# Binding an HK97 gp10 family phage protein

The surface covered by the binder is built largely from β-strands and their connecting loops, with a short helical stretch near the target's N-terminus. It mixes hydrophobic side chains, several histidines and charged groups. The target is an HK97 gp10 family phage protein from Paenibacillus, and the binder is a 69-residue minibinder.

Target sequence: MDRSLLFRHIHLYCDVKRNEATLVPNGWHEKLGVVLIDIVESIPLPFLKEELFRAVIRTLNNCFAKEPPAYPAKDDNPLVGKLGGKNWSAATRGKKLIVINWTKDEGYVVYPTKRGHGGGYHHLTDKGVYIGKELQAEALLNAVQDSLNLSLR

Starting binder: MEVKVEKKEDFYELIIYADNYPDDIIFLAESKEEAFELFEAAIKYLPKDALTKEEAEELERRVEKALEE

All structures and binding effects here are computed rather than measured, and may be mistaken. Each variant carries one or more swaps in the binder and is compared with the reference, the best design up to that point.

## The third strand and its neighbors

In the presence of Lys4Leu + Phe27Val + Tyr45Met, predicted binding appears greatly diminished. In the reference, binder Lys4 hydrogen-bonds to target Thr125, and Phe27 lies against target Leu32 and Gly33. Binder Tyr45 rests on target His29, Lys31, Leu32 and Tyr71 and hydrogen-bonds to the backbone of Ala70. The swaps remove polar groups and aromatic surface together, but the variant cannot be placed reliably on the target, so the costly change is unidentified.

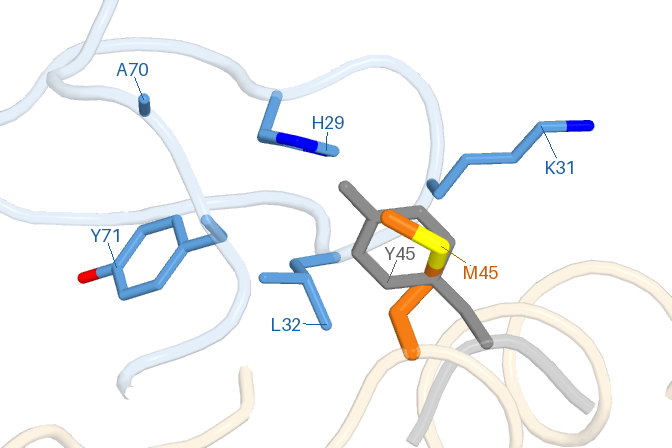
Tyr45Met beside target His29, Lys31, Leu32, Ala70 and Tyr71, with the old side chain gray, the new one orange and target residues blue. In every panel, a dashed line is a polar contact in that particular model; the text counts only contacts that most of the models share.

Lys8Glu + Phe11Val + Ile26Leu is predicted to be highly unfavorable for binding. In the reference, binder Lys8 forms a salt bridge with target Glu106, Phe11 covers target Met1 and Leu6, and Ile26 meets target Val34 through both backbone and side chain. Glutamate at position 8 could turn attraction into repulsion, and valine offers less surface than phenylalanine. With no trustworthy bound structure, these remain guesses.

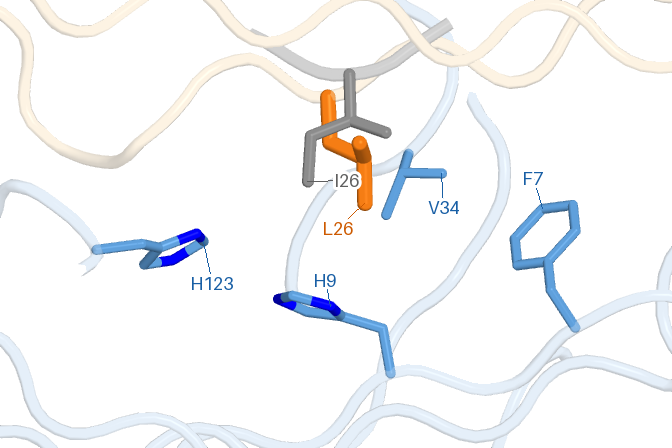
Ile26Leu with target Phe7, His9, Val34 and His123.

By the model's reckoning, the Glu30Lys variant is a stronger binder than the reference. Binder Glu30, in a loop, touches target Met1 and hydrogen-bonds to its backbone. Lysine keeps the contact through its long side chain but gives up the hydrogen bond, so the contacts do not explain the gain. Glu30Lys is carried forward.

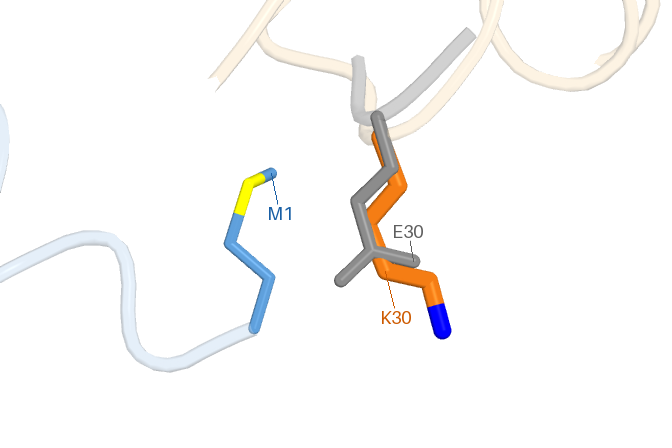
Glu30Lys next to target Met1.

Here Glu9His + Leu28Ile + Lys30Tyr is examined. Computed binding is sharply diminished by it. Binder His9 keeps the backbone hydrogen bond to target Asp105 while removing a like-charge pairing, and Tyr30 reaches target Leu6 as well as Met1. However, Ile28 loses the contact leucine makes with target Val34, binder Phe11 leaves target Met1 and Phe7, and binder Asp10 now sits near target Asp105. Poorer hydrophobic packing may be responsible, though no swap is isolated.

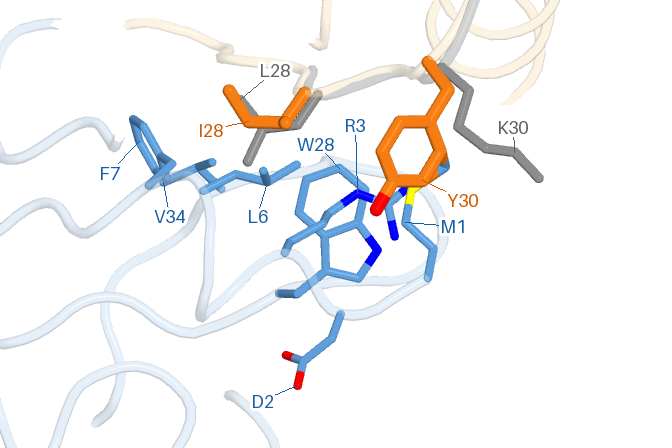
Leu28Ile and Lys30Tyr among target Met1, Asp2, Arg3, Leu6, Phe7, Trp28 and Val34.

## The helix and the loop facing the target's histidines

The predicted grip of the Leu38Glu variant on the target loosens greatly. Leu38, on the binder's helix, lies against target Trp28. Glutamate abandons that ring and forms a salt bridge with target Arg3. The new ion pair, even with added packing elsewhere, apparently cannot make up for uncovering the tryptophan or placing a charge beside it.

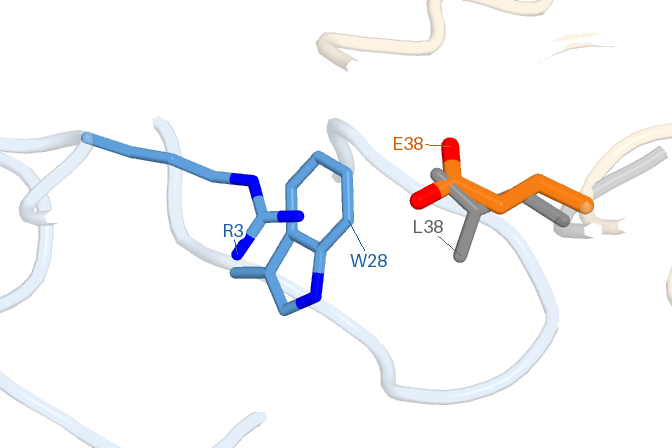
Leu38Glu with target Arg3 and Trp28.

In the presence of Ile15Arg + Asp19Glu + Asp49Pro, modelled binding appears much diminished. Binder Arg15 gains a hydrogen bond to target His123, which isoleucine cannot make. Position 19 trades its hydrogen bond to target His122 for a backbone pairing with target Gly120, and binder Phe11 loses target Met1. Position 49 has no lasting contact before or after. Proline or the bulky arginine might strain the binder's fold, but the contacts offer no clear cause.

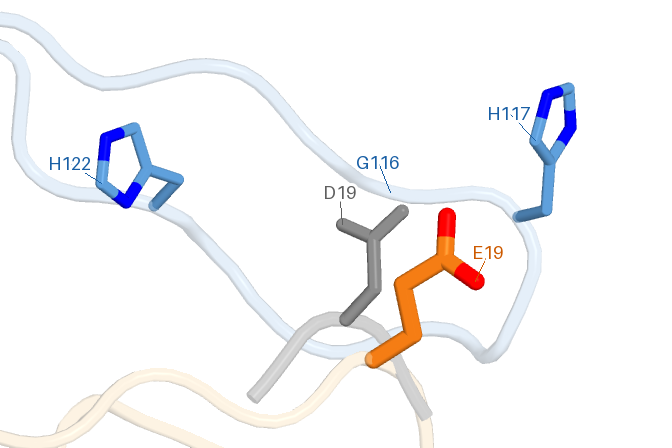
Asp19Glu near target Gly116, His117 and His122.

Asp10Ile + Asp19Thr + Leu28Met is strongly unfavorable for predicted binding. In the reference, binder Asp10 touches target Leu6 and Asp19 hydrogen-bonds to target His122. Binder Leu28 nestles among target Arg3, Phe7, Trp28 and Val34, where a flexible methionine might fit less snugly. No dependable complex emerges, so the effects cannot be separated.

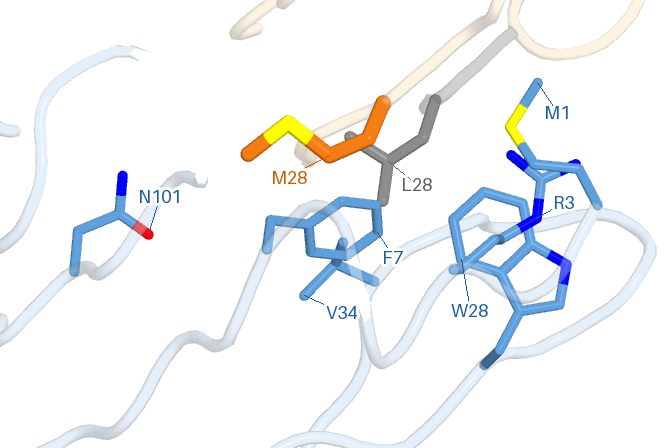
Leu28Met amid target Met1, Arg3, Phe7, Trp28, Val34 and Asn101.

## The first loop and the face around target Trp28

By the model's reckoning, the Glu6Lys + Asp10Glu + Phe27Leu variant binds more strongly than the reference. Position 6, on the binder's first strand, goes from no stable contact to a hydrogen bond with target Tyr111. Glu10, a methylene longer than aspartate, stays on target Leu6 and reaches a salt bridge with target Lys104. Leu27 only grazes the target Leu32 and Gly33 that phenylalanine covers. The polar gains plausibly outweigh that loss, and all three swaps are kept.

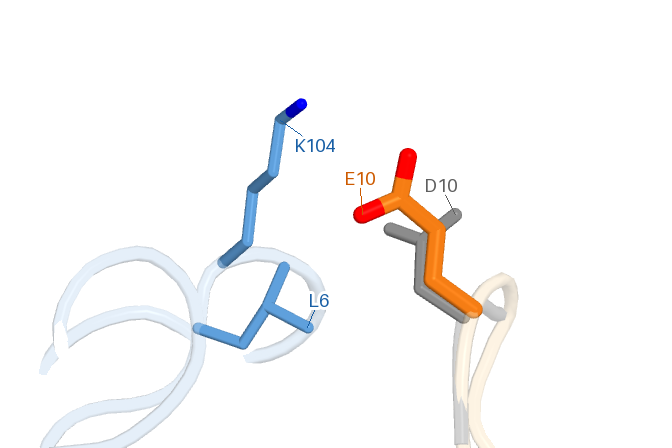
Asp10Glu with target Leu6 and Lys104.

Here Leu27Val + Ala29Gly + Leu38Phe is examined. Expected binding is greatly diminished by it. Binder Phe38 still contacts target Trp28, while the smaller Val27 and Gly29 give up some already faint contacts. Between them, binder Leu28 loses target Val34 and its backbone hydrogen bond to target Arg3, and binder Glu34 loses its salt bridge to that arginine. Although binder Ala42 gains contacts with target Lys31 and Leu32, the third strand seems less well seated.

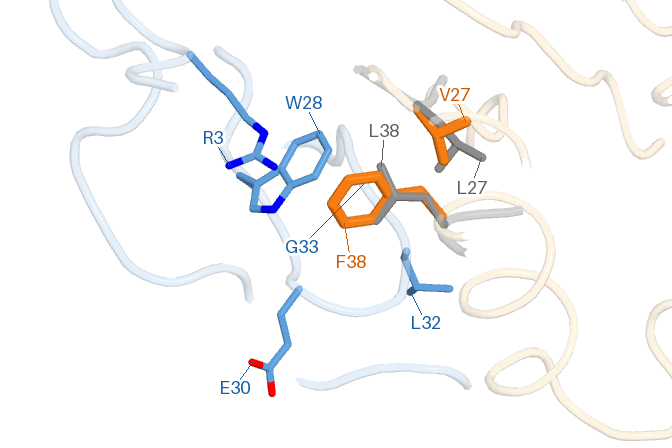
Leu38Phe and Leu27Val with target Arg3, Trp28, Glu30, Leu32 and Gly33.

The modelled grip of the Lys8Arg + Asp19Glu + Leu38Gln variant tightens. Binder Lys8 touches target Asp105 and pairs with Glu106, whereas arginine's broad guanidinium group forms salt bridges with both acids, and its side chain also meets target Thr103. Position 19 merely brushes the target either way. Binder Gln38, unlike the earlier glutamate, is uncharged and stays on target Trp28. Arg8 is a plausible source of the gain, though untested alone. This variant becomes the reference.

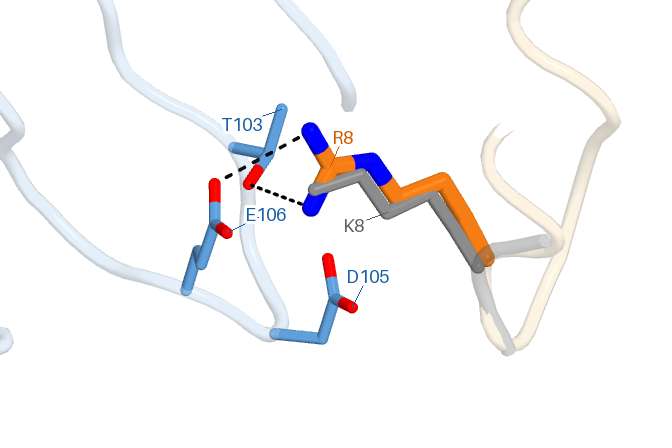
Lys8Arg facing target Thr103, Asp105 and Glu106.

## Positions at the margin of the interface

In the presence of Ala29Phe, predicted binding appears diminished. Both side chains only skim target Met1, so the ring adds little. Meanwhile, binder Glu34 loses its salt bridge to target Arg3, and binder Gln38 leaves target Trp28. The extra bulk on the third strand may displace the neighboring helix.

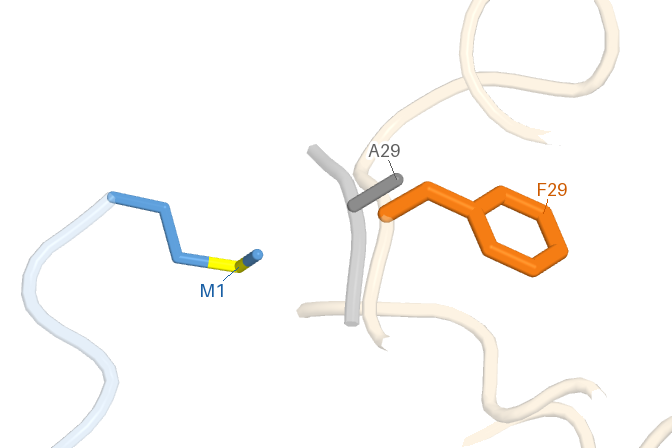
Ala29Phe near target Met1.

Ala18Ile is favorable for computed binding. Neither side chain at this loop position makes a lasting contact with the target. Elsewhere, binder Glu19 gains a hydrogen bond to the backbone of target His117, Pro22 settles on target Trp88, and Glu2 meets target His122, while Asp24 gives up a hydrogen bond to target His123. The larger, β-branched residue may help indirectly by shaping the loop. Ala18Ile is retained.

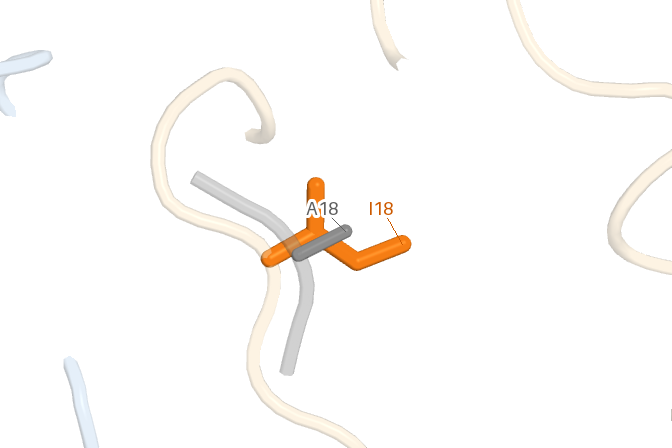
Ala18Ile, with no target residue near enough to be drawn.

By the model's reckoning, the Glu2Arg + Arg8Val + Ile15Val variant is a far weaker binder than the reference. Binder Arg2 loses glutamate's hydrogen bond and packing with target His122, and Val15 loses a faint contact with target Thr125. Val8 still touches target Asp105 but cannot form salt bridges. Binder Lys6 turns from target Tyr111 to Glu106, and the new contacts of binder Glu19 and Pro22 disappear. Lost charge pairing is a likely contributor among several.

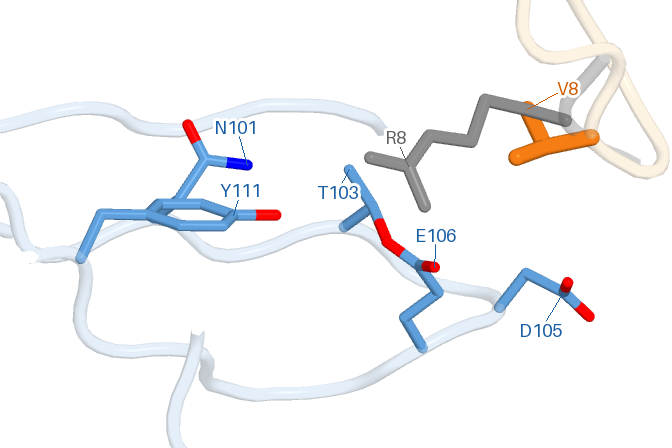
Arg8Val with target Asn101, Thr103, Asp105, Glu106 and Tyr111.

## Side chains along the strand pairings

Here Glu10Gln + Ile26Asp + Tyr45Glu is examined. Predicted binding is diminished by it. Neutral binder Gln10 stays on target Leu6 but loses the salt bridge to Lys104. Asp26 preserves the contacts with target Val34, though it brings a charge to a hydrophobic partner. Glu45 keeps tyrosine's packing partners and trades a hydrogen bond to the backbone of target Tyr71 for a salt bridge with target Lys31. Any of these could contribute to the decline.

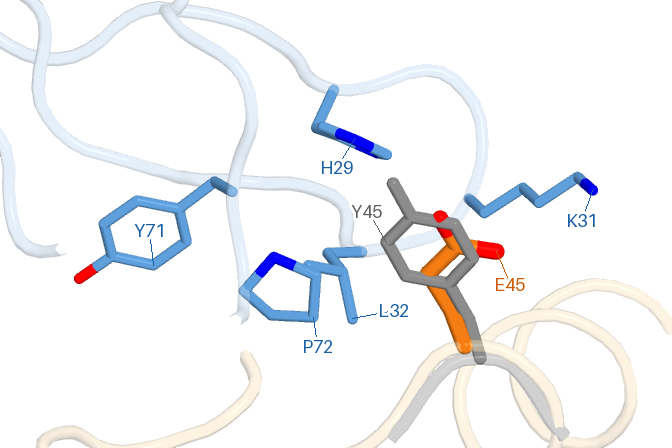
Tyr45Glu beside target His29, Lys31, Leu32, Tyr71 and Pro72.

The computed grip of the Leu28Phe variant loosens considerably. Binder Phe28 still meets target Phe7, Trp28 and Val34, but loses both the packing and the backbone hydrogen bond that leucine has with target Arg3. Binder Phe11 also parts from target Met1 and Phe7. Together with the isoleucine and methionine variants, this suggests a site that selects for leucine's shape as well as hydrophobicity.

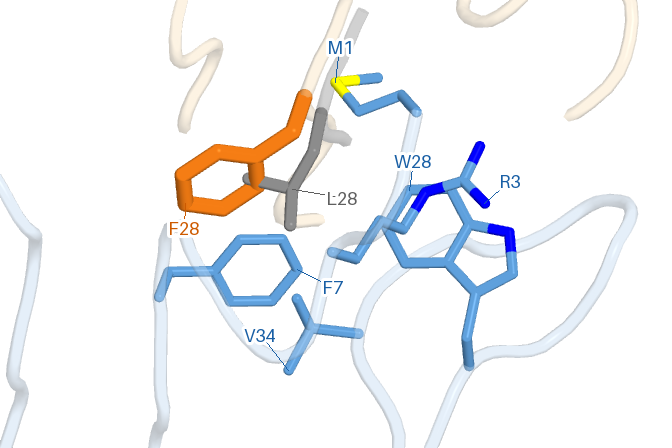
Leu28Phe among target Met1, Arg3, Phe7, Trp28 and Val34.

In the presence of Phe11Tyr + Asp24Glu + Ala41Ser, modelled binding appears essentially unaffected. Binder Tyr11 stays on target Met1 and Leu6, loses Phe7, and adds a hydrogen bond to the Leu6 backbone. Glu24 gives up aspartate's hydrogen bonds to target Tyr121 and His122 but adds one to the His123 side chain. Position 41 only grazes target Lys31 in either form. Gains and losses seem to balance, and the reference stands.

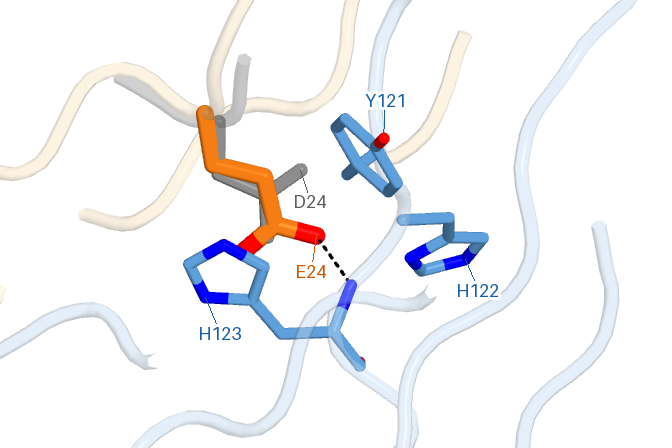
Asp24Glu with target Tyr121, His122 and His123.

## What the target asks of a binder

The best design overall carries Glu6Lys + Lys8Arg + Asp10Glu + Ala18Ile + Asp19Glu + Phe27Leu + Glu30Lys + Leu38Gln. It is predicted to bind far better than the starting design, with a confidently modelled interface.

Final binder: MEVKVKKREEFYELIIYIENYPDDIILLAKSKEEAFEQFEAAIKYLPKDALTKEEAEELERRVEKALEE

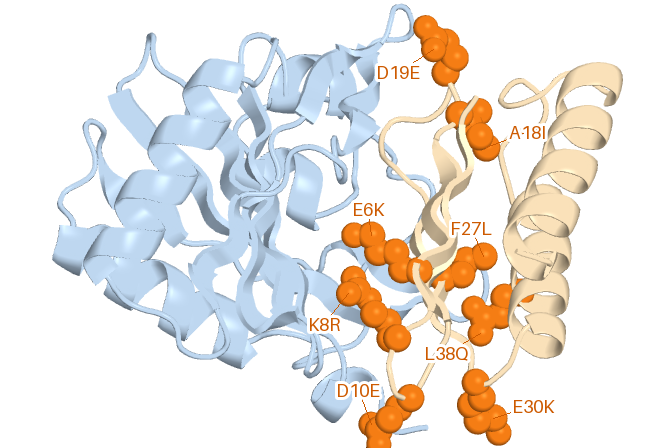
The whole final complex, with the target pale blue, the binder pale orange and side chains that differ from the start as orange spheres.

The predictions favor a hydrophobic center held in register by backbone hydrogen bonds. Binder Ile26 pairs with target Val34, Leu28 fits among target Arg3, Phe7, Trp28 and Val34, and an aromatic residue at position 11 covers target Met1 and Leu6. On the helix, they favor uncharged leucine or glutamine at position 38 against target Trp28, with Glu34 pairing with target Arg3 and Tyr45 lying over target His29, Lys31 and Leu32.

Around this center, the favored designs have matching polar groups, although these are not tested singly. Binder Arg8 faces target Asp105 and Glu106, Glu10 faces target Lys104, Lys6 reaches target Tyr111, and acids at positions 2 and 24 meet target His122 and His123. Lys30 and Ile18 each improve predicted binding alone, the latter apparently indirectly.

The clearest things to avoid are phenylalanine at binder positions 28 or 29 and glutamate at 38. Removing the positive charge at position 8 is also suspect. In these predictions, a new salt bridge is a poor trade when it costs packing at the hydrophobic center.